Q: A lone tryptophan sits near the start of our target, a STAS domain-containing protein from Gammaproteobacteria. What does a nanobody need to bind the surface around it?

The target sequence: MVSWPCLLKLEGDDELIYLKDKQDLISECQELIFSDDDHVIDSSGLSYIIKTSLNELTLVDNQKIFTVEQVTDLIRSHEFNKAEVCLTKIYFETTSDAIESLNS

The starting nanobody: QVQLQESGGGLVQAGGSLRLSCAASGSSIRGYSVGWYRQAPGKEREFVAAINEDGSPKYRDSVKGRFTISRDNAKNTVYLQMNSLKPEDTAVYYCAAFTLEDGTIKMYWGQGTQVTVSS

Modelled complex:
Amino acid sequence: MVSWPCLLKLEGDDELIYLKDKQDLISECQELIFSDDDHVIDSSGLSYIIKTSLNELTLVDNQKIFTVEQVTDLIRSHEFNKAEVCLTKIYFETTSDAIESLNS
Amino acid sequence: QVQLQESGGGLVQAGGSLRLSCAASGSSIRGYSVGWYRQAPGKEREFVAAINEDGSPKYRDSVKGRFTISRDNAKNTVYLQMNSLKPEDTAVYYCAAFTLEDGTIKMYWGQGTQVTVSS
């Protein structure tokens, strides 16, 4: 079961996309063509690839678990890409807190 | 399941306008987020505009201000009003309806309608 919220990471892009719920994922699916190198990380740190077959799109367990440190590193890259200022120390206690920080 | 048919395409001079319709049958469009996509020869399909269930629209940057997406749930139809058309808007335009069924995102595509903008 996917734990919301999630983040969406597109291969080759340091900008992360906050997904509050499944409806946000539908909204992104309308704009994007996904590849097997793109993935979703849920609030538990579980990773999913995005499978498109014929007329449906599913999240498929990637058999990979991201630690809070790995998710924090993604957020550090995201914040560096967004800002010209030096990075401050960015730390999170849980993966859920880290993902929620993307909610503008 | 929903079935979609686009109409309203054709040949138009640059600067002109067209209104595309995406008529749904088989079920109500009310529960769907609907988008328009286009594909020019030799290019990948690209997003143009979408409208969610509550009527909130979004647009590709290159069409923002020129195109308007709308929905009429009573007529079971989604529209794309295309103004100030440019030759680069030439493509086959597809509509697609998106919904959640049994924990998956289902996508239902129309057959496409040709839009040709001449200089």

A: Every structure here, and every gain, loss or tie, is a computational estimate rather than a measurement. Each trial swaps nanobody residues in the parent sequence, the best design so far, and only improvements carry forward. Numbering is sequential along each chain.

Q: The starting design has no reliable pose, so the contacts of Val34 in CDR1 are unknown. Does Val34Pro give the target a stronger partner?

A: Yes, a stronger predicted partner, which becomes the parent sequence. Pro34 only grazes target Gln30, so its contacts don't explain the gain.

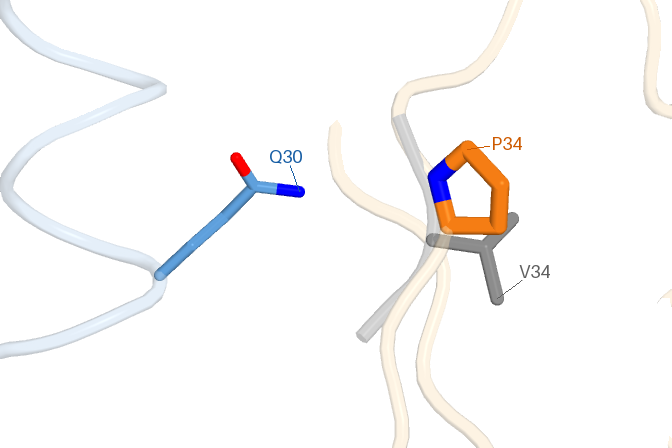
Val34Pro beside target Gln30, with the old side chain gray, the new orange and the target's residues blue. In every panel, a dashed line is a polar contact in that particular model; only those that persist from model to model count as bonds in the text.

Q: In CDR3, Leu100 rests on target Lys22, while Met107 lies against target Asn55 and Glu56, hydrogen-bonding backbone to backbone with Asn55. Does Leu100Met/Met107Phe hold on more tightly?

A: Seemingly not; its predicted grip loosens. No dependable pose emerges, and neither swap can be singled out.

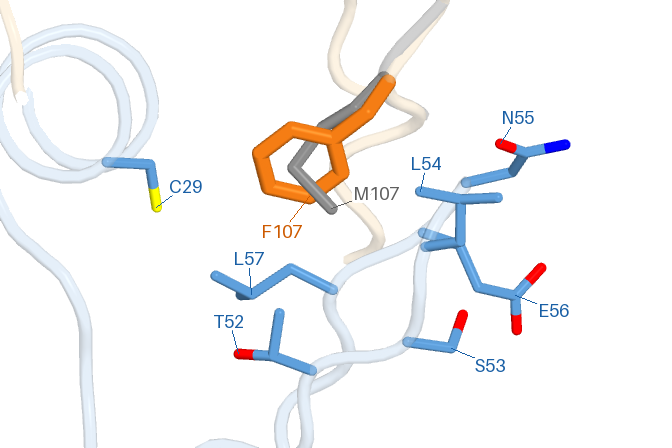
Met107Phe laid onto the earlier pose, near target Asn55, Glu56 and Leu57.

Q: Binder Lys106 also touches target Glu56. With Lys106Arg/Met107Phe, does the binder become less sticky?

A: Yes, less sticky in the model. Arg106 forms a salt bridge with target Glu56, and Phe107 adds target Ile26 and Leu57. However, the binder shifts and loses hydrogen bonds to target Ser27 and Gln30, which may outweigh those gains.

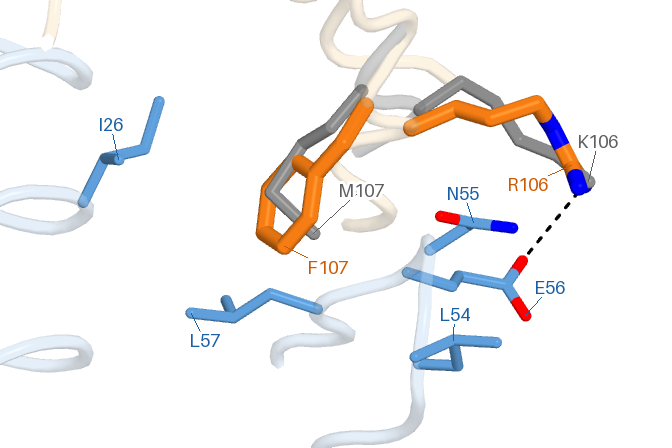
Lys106Arg/Met107Phe near target Ile26, Glu56 and Leu57, with the old binder laid onto the new pose.

Q: Is binding enhanced by Met107Phe alone, replacing the methionine against target Asn55 and Glu56?

A: No, predicted binding is greatly diminished, with no trustworthy pose. In this parent sequence, a rigid ring may fit less easily than flexible methionine.

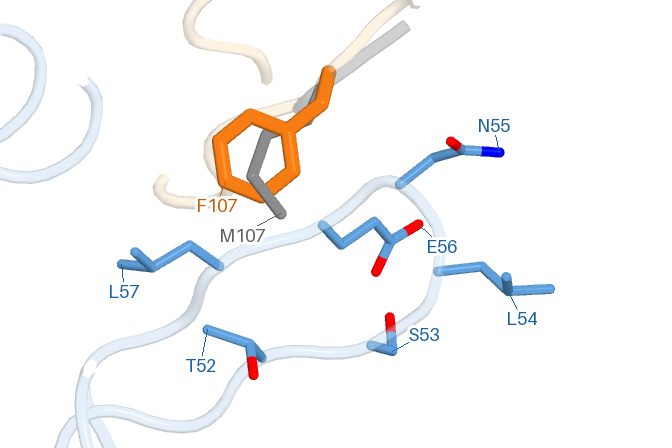
Met107Phe beside target Thr52 through Leu57.

Q: Binder Gly103 skims target Lys22, and Thr104 contacts target Glu56 and Thr58. Would Gly103Leu/Thr104Ile hold the target more firmly?

A: Yes, more firmly by prediction, and both swaps stay. In a shifted pose, Leu103 meets target Tyr48 and forms a backbone hydrogen bond with target Leu59, while Ile104 touches target Glu56. Better pairing along the target's strand and more buried nonpolar surface may help, though the swaps aren't tested separately.

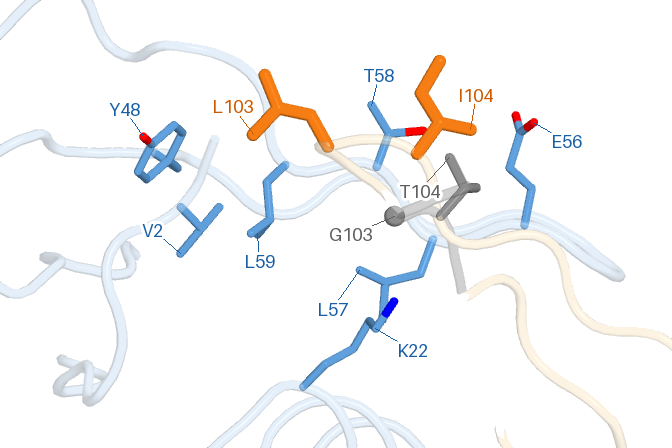
Gly103Leu/Thr104Ile near target Tyr48, Glu56, Thr58 and Leu59.

Q: Binder Ser33 and Glu101 only brush target Gln23 and Lys22, respectively. Does Ser33Gly/Glu101Val make a stronger partner?

A: No, a far weaker one is predicted, without a settled pose. Such faint contacts don't account for the drop.

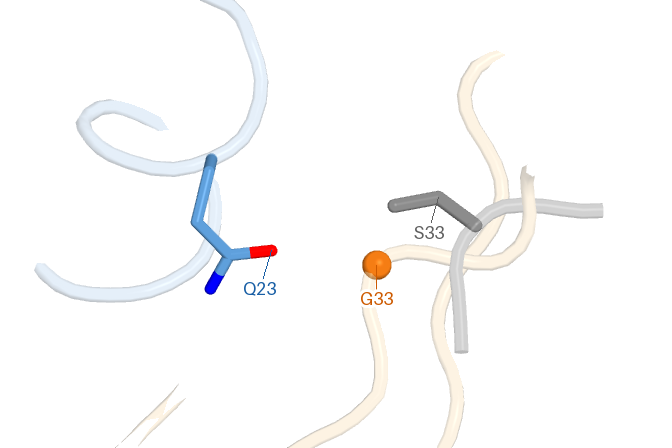
Ser33Gly beside target Gln23.

Q: Binder Lys58 touches target Gln23 and forms a salt bridge with target Asp24, Leu100's backbone bonds to target Lys22, and Ile104 meets target Glu56. Does Lys58Val/Leu100Phe/Ile104Thr hold on more tightly?

A: Seemingly not; its modelled grip stays similar, so the parent sequence stands. Val58 has no lasting contact, Phe100 lies against target Lys22 and Ile26, and Thr104 hydrogen-bonds to target Thr58. Gains and losses may cancel.

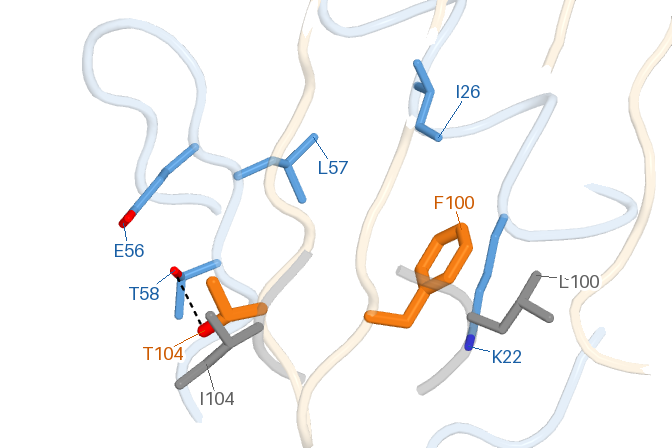
Leu100Phe/Ile104Thr near target Lys22, Ile26, Glu56 and Thr58.

Q: Binder Lys106 now forms a salt bridge with target Glu56, and Met107 still lies on target Asn55 and Glu56. Is Lys106His/Met107Phe less sticky?

A: Yes, it is predicted to be less sticky. His106 hydrogen-bonds to target Glu56, and Phe107 adds target Leu57. Either the lost charge pair or the ring at 107 could be responsible.

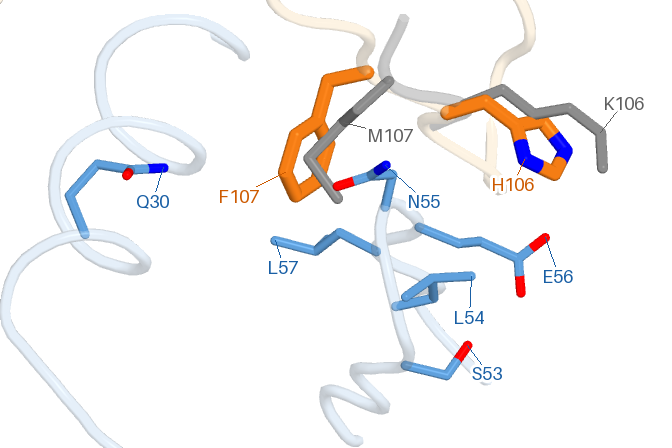
Lys106His/Met107Phe near target Asn55, Glu56 and Leu57.

Q: In CDR2, Ala50 touches target Gln23. In CDR3, Ile105 nestles among target Lys22, Ile26 and Leu57, pairing backbones with Leu57. Is binding enhanced by Ala50Ser/Ile105Met?

A: No, computed binding is sharply diminished, and the pose becomes uncertain. Isoleucine's branched, nonpolar shape may matter, but so may the swap at 50.

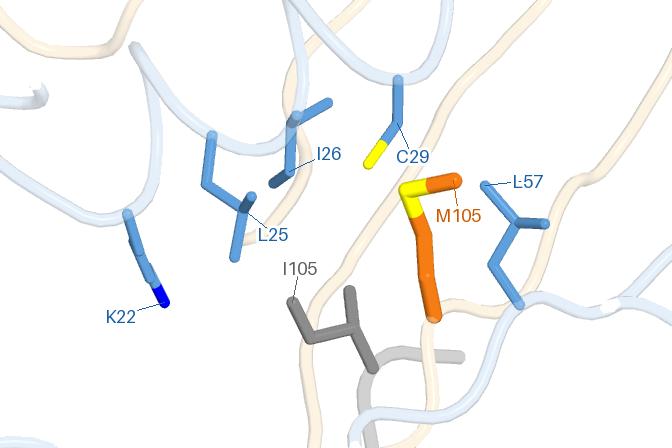
Ile105Met among target Lys22, Leu25, Ile26, Cys29 and Leu57.

Q: Binder Thr99 hardly reaches target Lys22, and Lys106 has its salt bridge to target Glu56. Would Thr99Met/Lys106Arg hold more firmly?

A: No, less firmly in the model. Arg106 keeps the bridge, and Met99 finds no regular partner. Binder Leu100 trades its hydrogen bond to target Lys22 for simple packing, and Ile105 loses touch with that lysine, possibly explaining the decline.

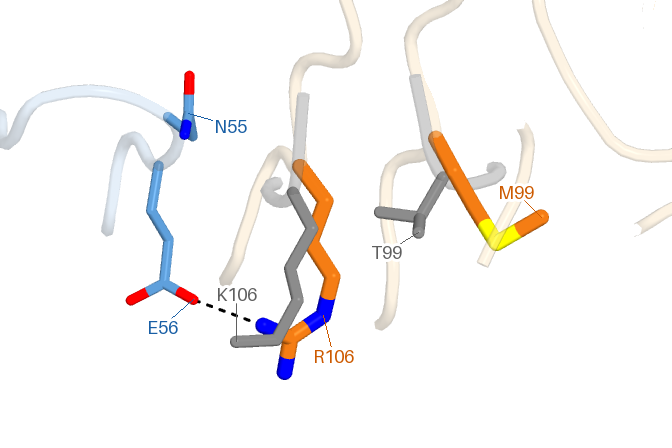
Thr99Met/Lys106Arg with target Asn55 and Glu56.

Q: Binder Phe98 leans on target Ile26, Leu100's backbone bonds to target Lys22, and Met107 contacts target Asn55 and Glu56. Does Phe98Leu/Leu100Met/Met107Phe give the target a stronger partner?

A: Yes, a stronger predicted partner, and all three swaps carry forward. The binder repositions, with Leu98 on target Ile26 and Gln30 and Met100 across target Lys22, Leu25 and Ile26. Phe107 keeps the old contacts. Broader coverage of the helix may help. Two of these swaps lose together in an earlier parent sequence, so context seems to matter.

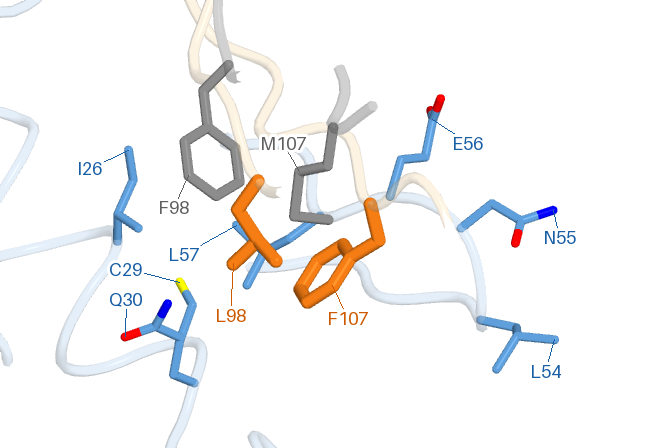
Phe98Leu/Met107Phe near target Ile26, Gln30, Asn55 and Glu56.

Q: Binder Ser33 now hydrogen-bonds to target Gln23. Does Ser33Gly hold on more tightly?

A: Seemingly not; its predicted grip loosens greatly. Gly33 bonds through its backbone to target Gln30 instead. Losing the hydroxyl or making CDR1 floppier could explain both trials with this glycine.

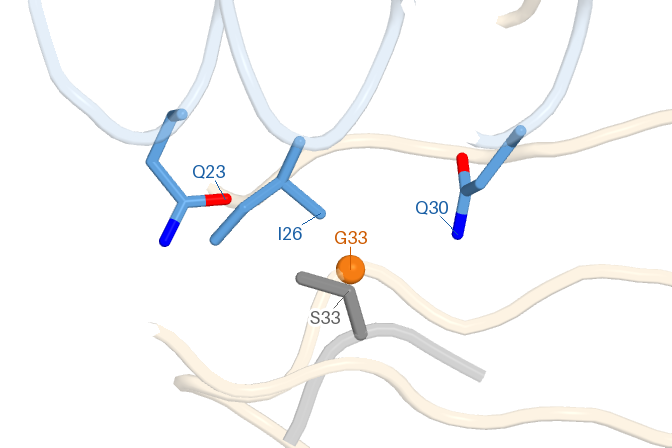
Ser33Gly near target Gln23, Ile26 and Gln30.

Q: Binder Pro34 still just grazes target Gln30. With the reversal Pro34Val, does the binder become less sticky?

A: No, it is modelled as stickier, and valine returns to the parent sequence. Val34 also grazes target Gln30, but binder Glu53 gains a hydrogen bond to target Gln23, and Met100 reaches the target's tryptophan, Trp4. The effect looks indirect and dependent on the surrounding sequence.

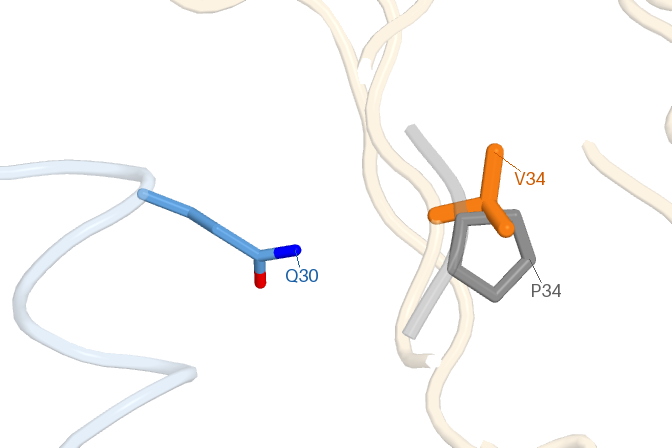
Pro34Val beside target Gln30.

Q: Binder Ile105 now sits among target Leu25, Ile26, Cys29 and Leu57. Is binding enhanced by Ile105Thr?

A: No, expected binding is greatly diminished. In an altered pose, Thr105 keeps the backbone bond to target Leu57 and hydrogen-bonds to target Lys22, but packs only against target Ile26. A small polar side chain probably fills this hydrophobic patch poorly.

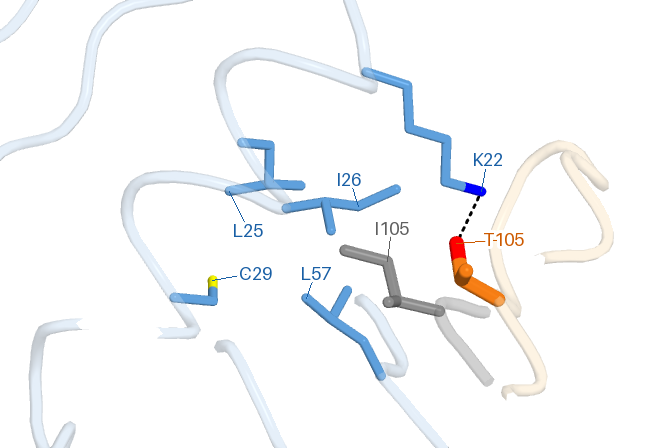
Ile105Thr among target Lys22, Leu25, Ile26, Cys29 and Leu57.

Q: Binder Leu98 contacts target Ile26 and Gln30, and Phe107 contacts target Asn55 and Glu56. Would Leu98Phe/Phe107Ile hold more firmly?

A: Yes, more firmly by prediction, and both swaps are kept. Those contacts persist, Ile107 adds target Leu57, and binder Tyr37 hydrogen-bonds to the backbone of target Gln30. A ring may suit the helix and a branched chain the strand, though neither swap is isolated.

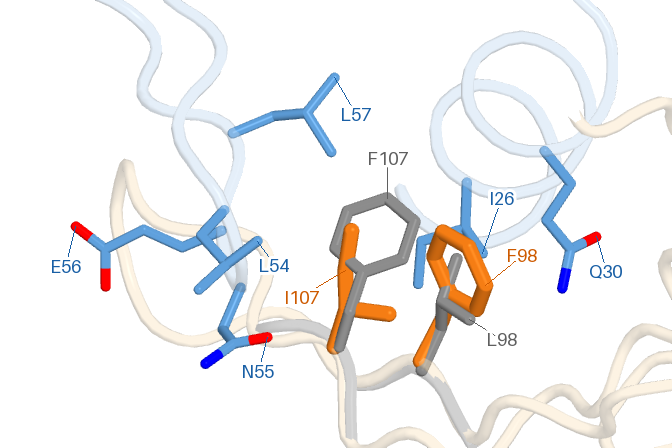
Leu98Phe/Phe107Ile near target Ile26, Gln30, Asn55 and Leu57.

Q: Does Phe98Gln, replacing that ring against target Ile26 and Gln30, hold on more tightly?

A: Seemingly not; its computed grip loosens sharply. Gln98 still touches target Ile26 and hydrogen-bonds to target Gln23, but the pose moves, costing binder Tyr37 its bond and Phe47 its contacts with target Gln30 and Glu31. Nonpolar bulk at 98 probably steadies this arrangement.

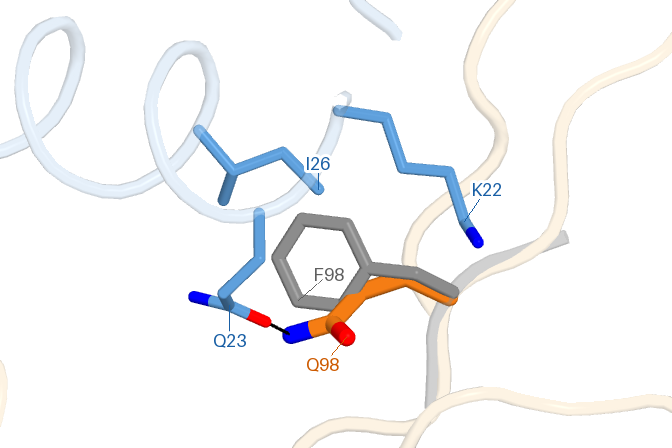
Phe98Gln near target Lys22, Gln23 and Ile26, with the old binder laid onto the new pose.

Q: Binder Met100 spans target Trp4, Lys22, Leu25 and Ile26. Does Met100Leu make the binder less sticky?

A: Yes, less sticky in the prediction. Leu100 retains only target Lys22, presumably because it lacks methionine's reach.

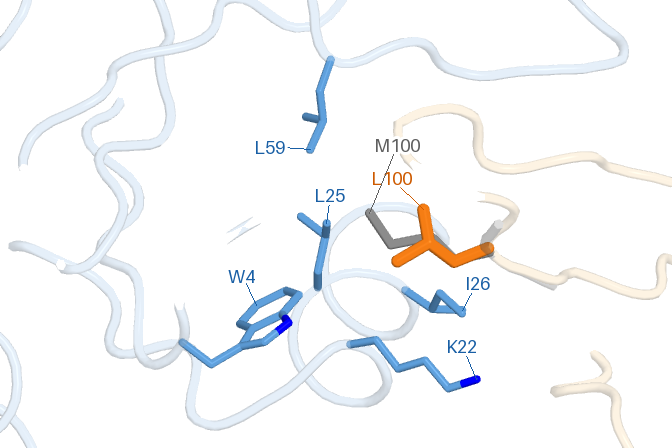
Met100Leu near target Trp4, Lys22, Leu25 and Ile26.

Q: Binder Thr99 makes glancing contact with target Ile26. Is binding enhanced by Thr99Met?

A: No, predicted binding is essentially unaltered, and threonine stays. Met99 makes no consistent contact, suggesting that this position contributes little directly.

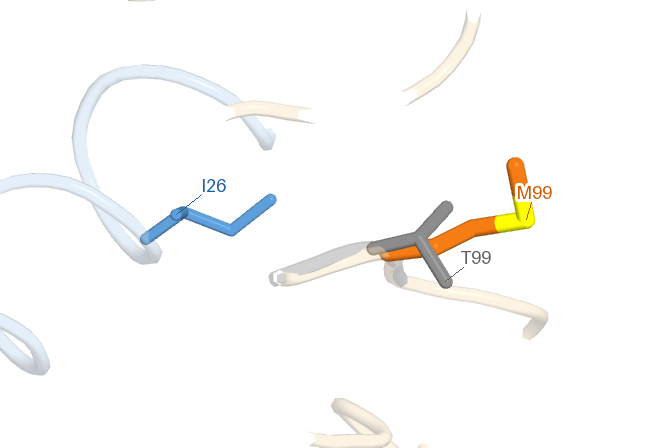
Thr99Met beside target Ile26.

Q: Binder Val34 brushes target Gln30, Met100 spans target Trp4 and the helix, and Ile107 lines target Asn55 through Leu57. Would Val34Met/Met100Leu/Ile107Phe hold more firmly?

A: No, far less firmly in the model. Met34 has no stable contact, Leu100 again keeps only target Lys22, and Phe107 retains the old partners. Lost reach at 100 likely contributes, but the drop exceeds that of Met100Leu alone, so at least one other swap probably hurts too.

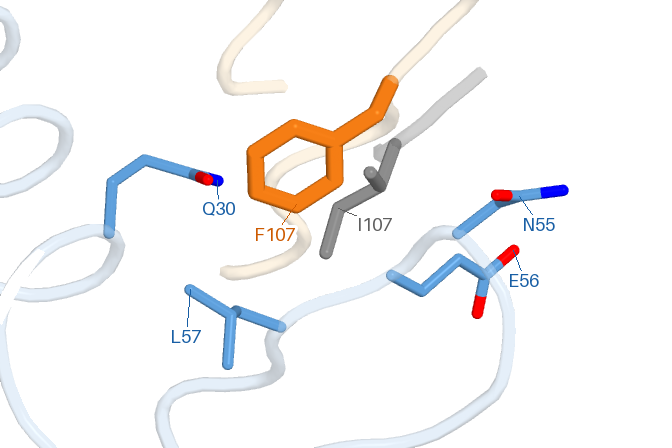
Ile107Phe near target Gln30, Asn55, Glu56 and Leu57.

Q: Which design comes out best overall?

A: The parent sequence that follows Leu98Phe/Phe107Ile. Its net change from the start is Leu100Met/Gly103Leu/Thr104Ile/Met107Ile, and it is predicted to bind far better, with a confidently modelled interface.

Its sequence: QVQLQESGGGLVQAGGSLRLSCAASGSSIRGYSVGWYRQAPGKEREFVAAINEDGSPKYRDSVKGRFTISRDNAKNTVYLQMNSLKPEDTAVYYCAAFTMEDLIIKIYWGQGTQVTVSS

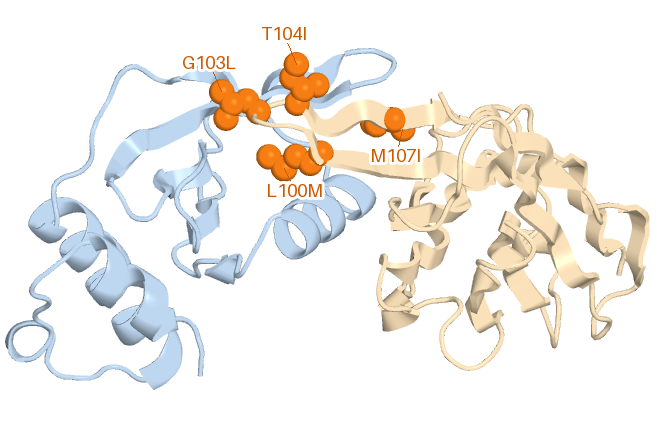
The final complex, with the target pale blue, the binder pale orange and side chains that differ from the start as orange spheres.

Q: What does this target want from a binder?

A: The predictions favor a CDR3 that runs along the target's strand, with binder Leu103, Ile105 and Ile107 bonding backbone to backbone with target Leu59, Leu57 and Asn55. Nonpolar side chains complete the fit: Leu103 against target Tyr48, branched Ile105 between helix and strand, aromatic Phe98 on target Ile26 and Gln30, and long Met100 reaching target Trp4. Binder Tyr37, Phe47, Glu53 and Lys58 cover the helix's polar residues, with Lys58 forming a salt bridge to target Glu31.

The predictions disfavor polar swaps at binder positions 98 and 105, even ones that add a hydrogen bond, as well as glycine at 33 and leucine's shorter reach at 100. Phenylalanine at 107 mostly accompanies losses, making isoleucine the better-supported choice there.